# Editing an antibody Fv against a DUF11 domain

The target is a DUF11 domain-containing protein from Alcanivoracaceae.

Target sequence: MKFLAPLFVALGTTFASALAGAAPVIELNILAEKELVETSPEGEQVRRRVSAADAAPGEVIFYTLRYSNTGDEAARNVRIDNPVPDGTEYQADSAWGDNAEILFSIDGGTTYKGPANLTYETTNNQGRSEQRRAQPEQYNAVRWIVTEIPAGQQGSVGFSVVVQ

Starting Fv, with VH and VL each numbered sequentially: VH: QVQLVQSGSELKKPGASVRISCKASGYNLTRFKINWVRQAPGQGLEWMGWISRNGGFATYAQAFTGRFVFSLDTSVNTAYLQINSLEAGDTAVYYCARAAPLIIGALMYWGQGTLVTVSS VL: QSALTQPPSASGSPGQSVTISCTGTSSDVGLAFLVSWYQQHPGSAPKLIIYENDKRSSGVPDRFSGSKSGNTASLTVSGLQAEDEADYYCSSSGFGFEWVFGGGTKLTVL

The predicted pose of the binder on its target:
Amino acid sequence: MKFLAPLFVALGTTFASALAGAAPVIELNILAEKELVETSPEGEQVRRRVSAADAAPGEVIFYTLRYSNTGDEAARNVRIDNPVPDGTEYQADSAWGDNAEILFSIDGGTTYKGPANLTYETTNNQGRSEQRRAQPEQYNAVRWIVTEIPAGQQGSVGFSVVVQ
Amino acid sequence: QVQLVQSGSELKKPGASVRISCKASGYNLTRFKINWVRQAPGQGLEWMGWISRNGGFATYAQAFTGRFVFSLDTSVNTAYLQINSLEAGDTAVYYCARAAPLIIGALMYWGQGTLVTVSS
Amino acid sequence: QSALTQPPSASGSPGQSVTISCTGTSSDVGLAFLVSWYQQHPGSAPKLIIYENDKRSSGVPDRFSGSKSGNTASLTVSGLQAEDEADYYCSSSGFGFEWVFGGGTKLTVL
Repeated sequence: MKFLAPLFVALGTTFASALAGAAPVIELNILAEKELVETSPEGEQVRRRVSAADAAPGEVIFYTLRYSNTGDEAARNVRIDNPVPDGTEYQADSAWGDNAEILFSIDGGTTYKGPANLTYETTNNQGRSEQRRAQPEQYNAVRWIVTEIPAGQQGSVGFSVVVQ
Repeated sequence: QVQLVQSGSELKKPGASVRISCKASGYNLTRFKINWVRQAPGQGLEWMGWISRNGGFATYAQAFTGRFVFSLDTSVNTAYLQINSLEAGDTAVYYCARAAPLIIGALMYWGQGTLVTVSS
Repeated sequence: QSALTQPPSASGSPGQSVTISCTGTSSDVGLAFLVSWYQQHPGSAPKLIIYENDKRSSGVPDRFSGSKSGNTASLTVSGLQAEDEADYYCSSSGFGFEWVFGGGTKLTVL
């Protein structure tokens, strides 16, 4: 059975508030960047990030997900999910985020686990089932669980991919 | 040069089956999900689900979990939508669509659509 | 049943601005709500014009702009031209795994 994780549908299960200003309001912006290597006037190589408008195979793309709480209540245990984009592979150990638990999926966002617990079933040379630990190249989504985003505060999480 | 080219229109009777093709060019079909979207005459767009070769997954929206079957033939770089036990309400244009590598949450490339008409 | 609400129609005269709204039904689960906008002329496939809330697709004129605040996304078409007459759909996909389309807005250029 294959199924899509219930990540973010414009949503039929809500509390609806007719009253302004009594809830967290989380806004999310995604920035994709690539790194340029430039030579300084002194001949020294320096690295600079620029907005990524396109990508060639082998390029590393750095994703930053910027969040802010524009509401008047704190948000707690905020889930921020992002796919590893089609046509890319997750760069090992690249996910980051302060005050966040970081989890990964290999089943299209249906389930998320830490790397040590992320396994799949396969068949060995003898035709028997076995469990294997997923490699980072198999990750197809990242989840951050941000402990708290106070009202009026902002932050970011991120990860990198290699364009295939 | 990414292109999705779909098979031609179909006229079918209730109870028949139809298979719509979506041939991809300019990229390897296995690297991107193919989404299917329905548009009944005079109506809006309705997401049906997607299929991906990577990980062997197909996902169907709840309304499409029965008679609708997605498949891939990677040897000819083609995705398929099969609709079984056709009903008059299946009359619609069916699109295949795909995201771009850097674009999150959007369908950049669309097939031209395939009209399926179900009538006696 | 769409969870994204759009007005069924909008209109404006050439040179004016028109804003089309797209409202989700949940404030608590819209946090990773990424909105895209599609233009569809009669007989044609939809064309992506705005992605990730406010970014224009390549080749889309800068008179098209998108924004999002809370559970409401907006598409603004300024400097209205006759070719802008079309159906416009918003779509929500937090992560490219599952999609919901709005009901569509028919934009008429008077």

Every structure and binding outcome here comes from prediction rather than measurement.

## 1. What do VL D28E and F95V do?

Predicted affinity is about the same, so the starting design remains the incumbent, the best so far. VL Phe95 rests against target Asp81, Asn82 and Pro83, and valine gives this up; position 28 makes no stable contact either way. The pose shifts, and the ring appears dispensable in this setting.

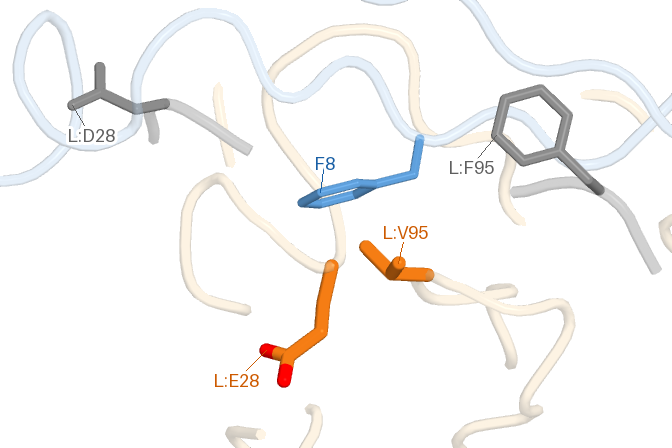
VL F95V and D28E with target Phe8, the old binder overlaid on the new pose (old side chains gray, new orange, target blue). The close-ups each come from a single predicted structure, whose polar contacts are dashed; the description keeps to bonds found in a majority of the models.

## 2. How do VL L31G, F95P and F97R fare?

Predicted affinity decreases sharply, and the edits are dropped. Besides VL Phe95, they remove Leu31, which meets target Ile26 and Ile80, and Phe97, which sits among target Leu4, Leu7, Pro83, Gly108 and Ala141. Arginine probably suits that nonpolar patch poorly, but the variant cannot be placed reliably.

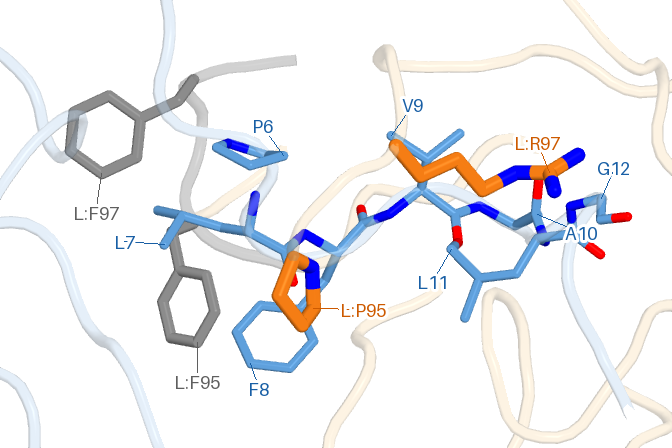
VL F95P and F97R, overlaid on the earlier pose, with target Pro6 through Gly12.

## 3. What about VH G56I and F57N?

The variant is a poorer predicted binder than the incumbent. In CDR-H2, VH Phe57 lies against target Asp107, while VH Gly56 has no lasting contact. Losing the ring or glycine's flexibility could be responsible; the new pose is too uncertain to tell.

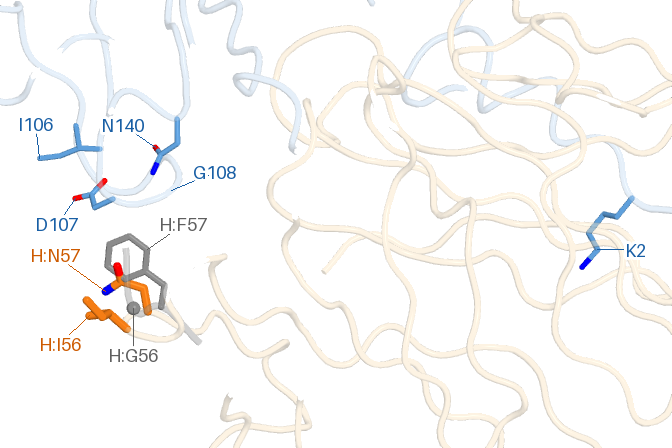
VH G56I and F57N with target Ile106, Asp107 and Gly108.

## 4. Do VH W50Y and F57Y matter?

Predicted affinity is essentially unchanged, and the incumbent stays. VH Tyr57 keeps the contact with target Asp107, and VH Tyr50 grazes target Gly108, where tryptophan had no stable contact. Swapping one aromatic ring for another seems tolerated.

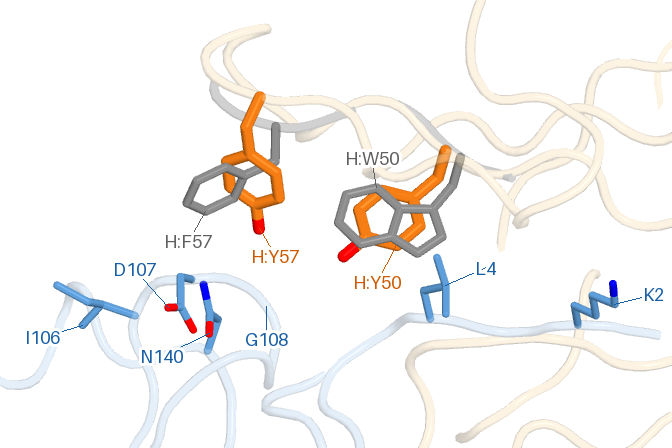
VH W50Y and F57Y with target Asp107, Gly108 and Asn140.

## 5. What follows from VH T59N and VL G94D?

The pair is predicted to bind worse and is set aside. VH Thr59 contacts target Phe3, and VL Gly94 brushes target Phe8. An amide and a charge may be poor neighbours for those rings, though there is no dependable pose to check.

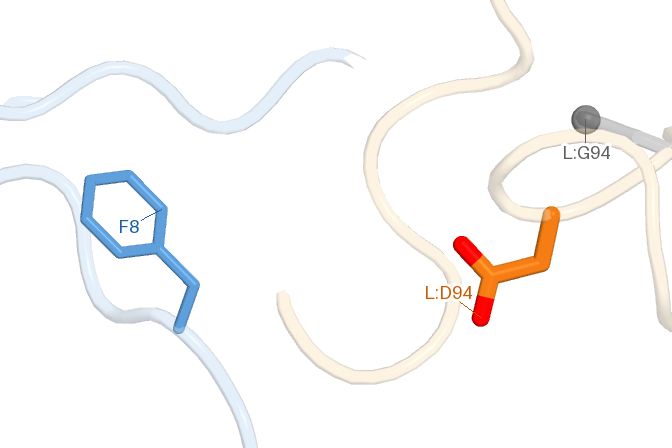
VL G94D with target Phe8.

## 6. How do VH F32L and VL D28H compare?

Predicted affinity is far lower than the incumbent's, and the pose is unresolved. VH Phe32 in CDR-H1 leans on target Asp86, whereas VL Asp28 has no regular partner. That makes the lost ring the likelier cause, without isolating it.

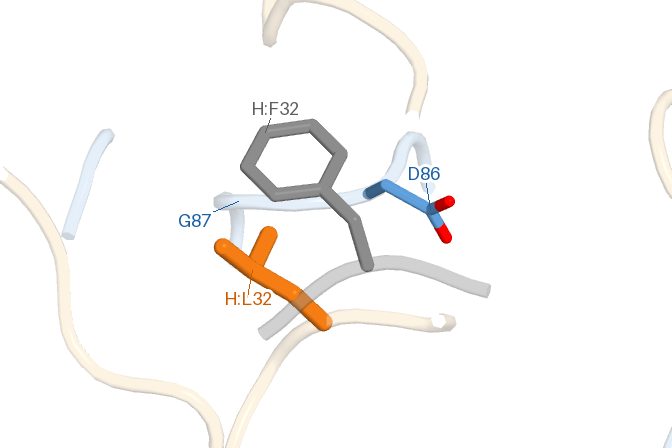
VH F32L with target Asp86 and Gly87.

## 7. What happens with VH G55L and P101L?

The modelled interface improves, and this becomes the incumbent. VH Leu55 reaches target Asn140, which glycine did not. In CDR-H3, VH Pro101 only skimmed target Tyr63, Pro85 and Asp86; leucine settles against target Gly87. The larger side chains plausibly fill gaps, outweighing VL Phe95's loss of target Asn82 and Pro83.

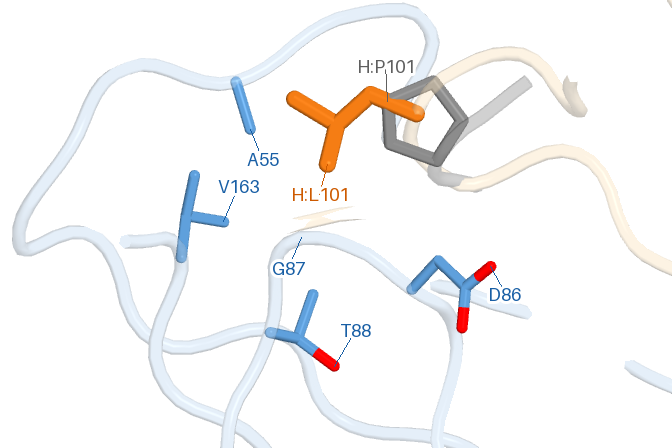
VH P101L with target Asp86, Gly87 and Val163.

## 8. Where do VH K33S and VL L31G lead?

Predicted affinity increases, and both edits are kept. VH Ser33 retains the backbone hydrogen bond to target Asp86 but loses lysine's salt bridge, which VH Arg53 takes over as the pose shifts. The smaller residue may make room for that handover. VH Leu55 moves from target Asn140 to Ile106. VL Leu31 was by now only grazing target Ile26, so removing it probably costs little.

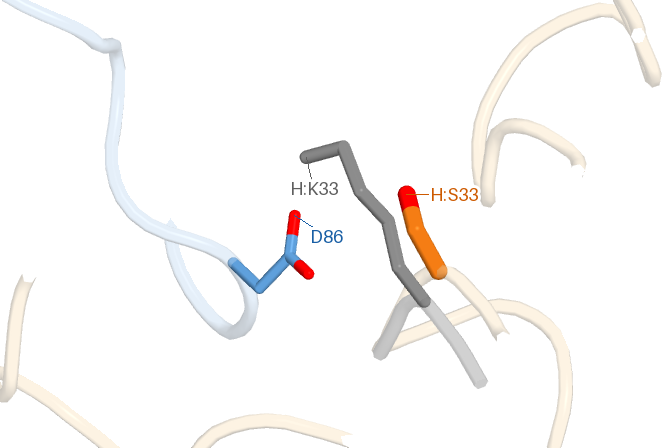
VH K33S with target Asp86.

## 9. What do VH A99S, VH M108A and VL A32T change?

The trio is predicted to bind better and becomes the incumbent. VH Ser99 lightly touches target Asp86, VL Thr32 loses alanine's faint contact with target Leu28, and VH position 108 remains without a stable contact. These changes explain little; the benefit may come from a shift that brings VH Phe57 against target Tyr120.

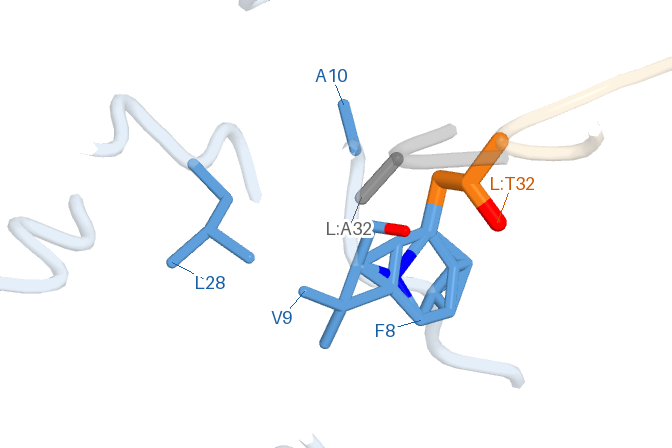
VL A32T with target Phe8, Val9, Ala10 and Leu28.

## 10. Does VH A58P make a difference?

Predicted affinity is higher, and the edit is carried forward. Neither alanine nor proline holds a target contact, but other CDR-H2 residues gain hydrogen bonds: VH Arg53 to the backbone of target Tyr139, and VH Asn54 to target Gln138. Proline restricts the backbone, so it may hold the loop in a favorable shape.

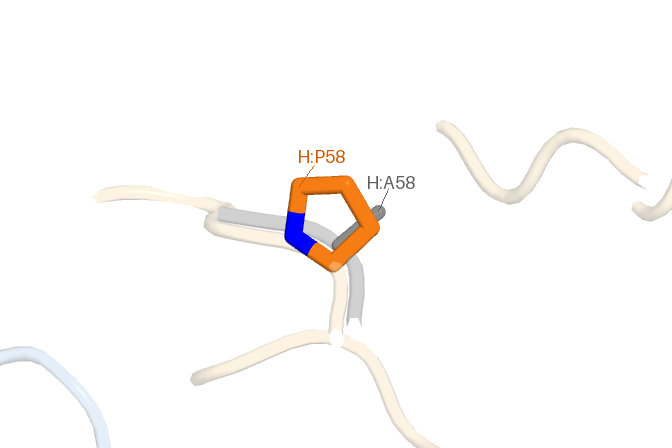
VH A58P, with no target residue close enough to draw.

## 11. What is the effect of VH S52D?

The modelled interface deteriorates, so serine stays. Aspartate turns a glancing contact with target Asn140 into a hydrogen bond, and VH Arg53 trades the backbone of target Tyr139 for that of Pro85. However, hydrogen bonds from VH Ser33 to target Asp86 and VH Asn54 to target Gln138 disappear. The local gain apparently disturbs a more valuable network.

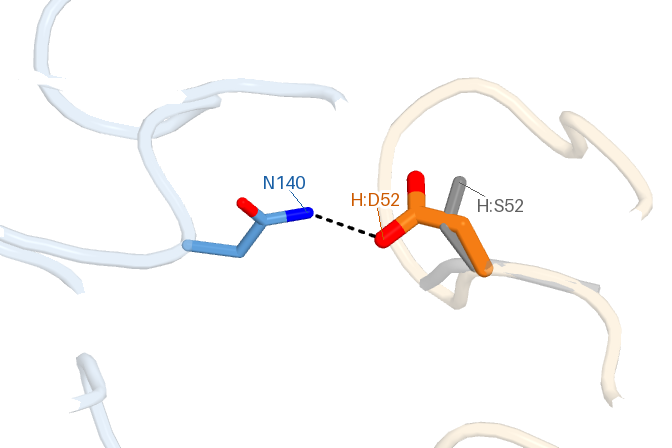
VH S52D with target Asn140.

## 12. How do VL F95P and W99T fare?

This is a poorer predicted binder, and the incumbent stands. VL Phe95 now lies against target Phe8, Asp81, Asn82 and Pro83, and proline keeps none of these contacts. VL position 99 has no stable partner before or after. The VH hydrogen bonds also rearrange, suggesting that the damage spreads beyond CDR-L3.

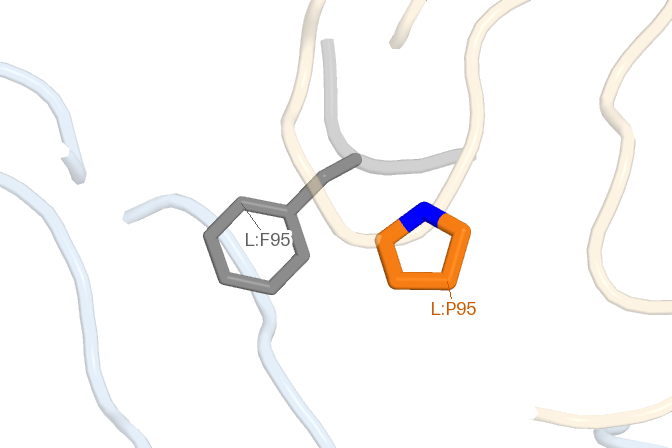
VL F95P, the old binder overlaid on the new pose, with no target residue near enough to draw.

## 13. What about VH R53F and L55S?

Predicted affinity decreases steeply, and neither edit is kept. VH Arg53 forms a salt bridge with target Asp86 and hydrogen bonds to the backbone of target Val84 and Tyr139; a phenyl ring can do neither. VH Ser55 loses leucine's contacts with target Ile106, Tyr120 and Gln138. Either loss could matter.

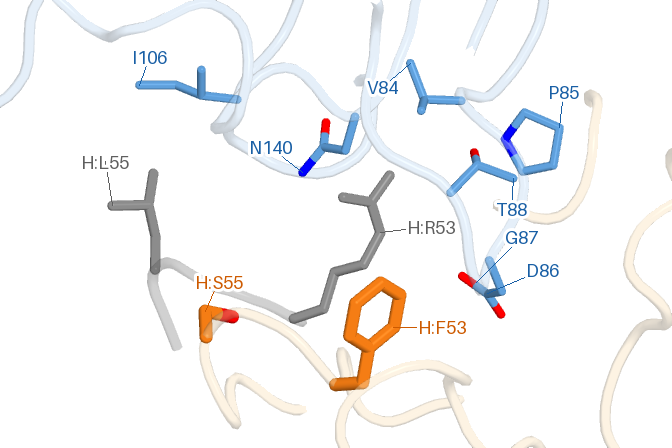
VH R53F and L55S with target Val84, Asp86 and Ile106.

## 14. What comes of VH S33G, S52T and S99Q?

The variant is predicted to bind much worse than the incumbent. VH Gly33 keeps the backbone hydrogen bond to target Asp86 but lacks serine's hydroxyl bond, and VH Gln99 loses a light touch on the same aspartate. VH Thr52 merely skims target Ile106 through Gly108 and Asn140. A loosened network around target Asp86 is a plausible cause.

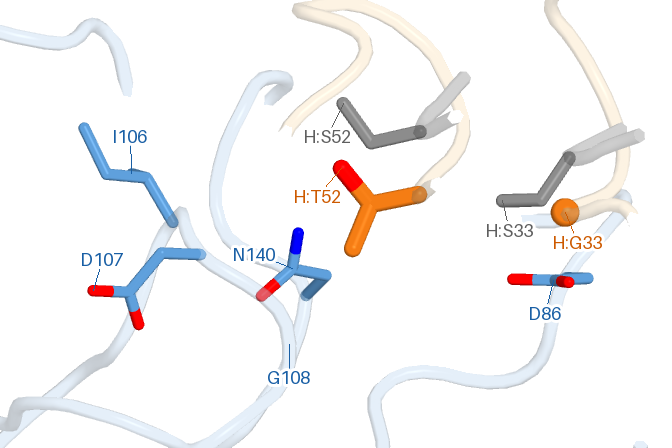
VH S33G and S52T with target Asp86, Ile106 and Asn140.

## 15. What do VH L55I, VH L102Y and VL F97Y do?

The modelled interface deteriorates greatly, and the edits are discarded. VH Ile55 keeps leucine's partners. VH Tyr102 leaves target Phe3 for Asp54 and Ala55, hydrogen bonding to the latter's backbone. VL Tyr97 retains target Gly108 but loses Pro83 and Asn140, and VH Ile104 also lets go of Pro83. The larger, more polar tyrosines may displace the binder, though no edit is isolated.

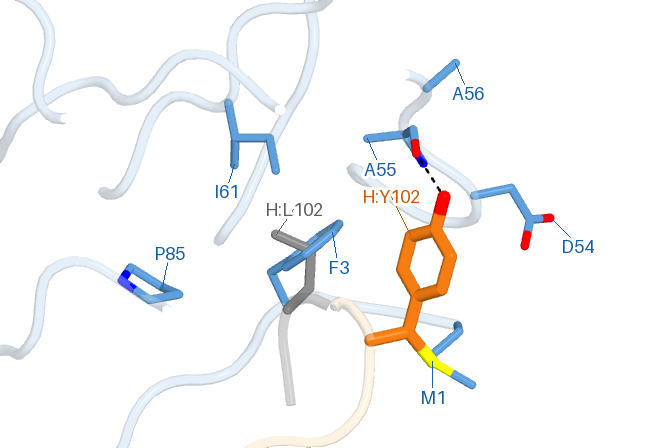
VH L102Y with target Phe3, Asp54 and Ala55.

## 16. What does VH R53M do alone?

Predicted affinity is much lower, so arginine stays. Methionine holds none of arginine's contacts with target Val84, Asp86 and Tyr139, and the binder adopts a different pose. Together with the phenylalanine variant, this suggests that bulk cannot replace arginine's charge and hydrogen bond donors.

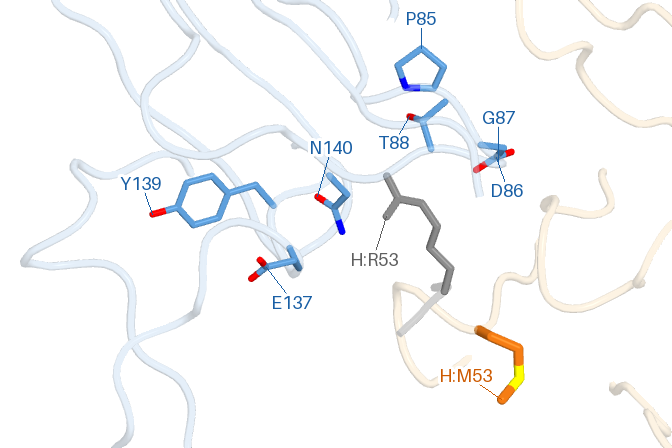
VH R53M with target Asp86, Tyr139 and Asn140.

## 17. And VL F95P by itself?

It is predicted to bind worse, and the incumbent holds. Contacts with target Phe8 and Asp81 through Pro83 vanish, as do hydrogen bonds from VH Ser33 to target Asp86 and VH Arg53 to target Tyr139. Since valine was tolerated in step 1, either the ring matters more in this pose or proline distorts the loop.

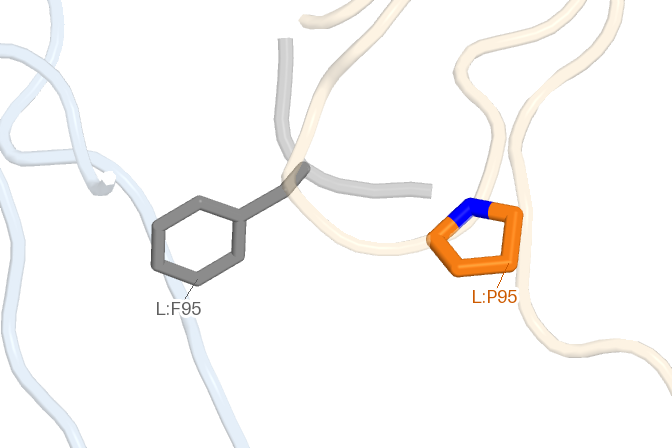
VL F95P, the old binder overlaid on the new pose, with no target residue in drawing range.

## What does this target want from a binder?

The best design is the incumbent from step 10, a far better predicted binder than the start. It carries VH K33S, G55L, A58P, A99S, P101L and M108A, plus VL L31G and A32T.

Final sequence: VH: QVQLVQSGSELKKPGASVRISCKASGYNLTRFSINWVRQAPGQGLEWMGWISRNLGFPTYAQAFTGRFVFSLDTSVNTAYLQINSLEAGDTAVYYCARSALLIIGALAYWGQGTLVTVSS VL: QSALTQPPSASGSPGQSVTISCTGTSSDVGGTFLVSWYQQHPGSAPKLIIYENDKRSSGVPDRFSGSKSGNTASLTVSGLQAEDEADYYCSSSGFGFEWVFGGGTKLTVL

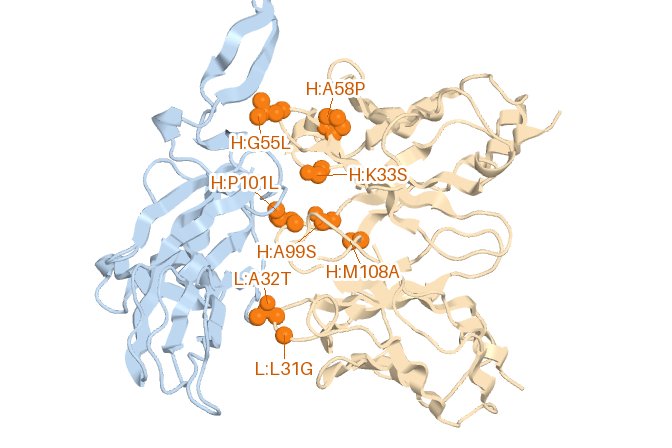
The final complex, target pale blue and binder pale orange, with side chains that differ from the start as orange spheres.

The predictions favor a polar network centred on target Asp86: arginine at VH 53 for the salt bridge and nearby backbone bonds, a small hydroxyl at VH 33, and VH Phe32 alongside. VH Asn54 extends the network to target Gln138, apparently helped by VH Pro58.

Around it, they favor nonpolar side chains. VH Leu55 and Phe57 cover target Tyr120, and VH Leu101 meets target Gly87 and Val163. VH Ile104, VL Phe95 and VL Phe97 gather around target Pro83.

They disfavor hydrophobic replacements for VH Arg53, aspartate at VH 52 and proline at VL 95. Replacing VH Phe32 or VL Phe97 also looks risky, although that evidence comes only from combined edits.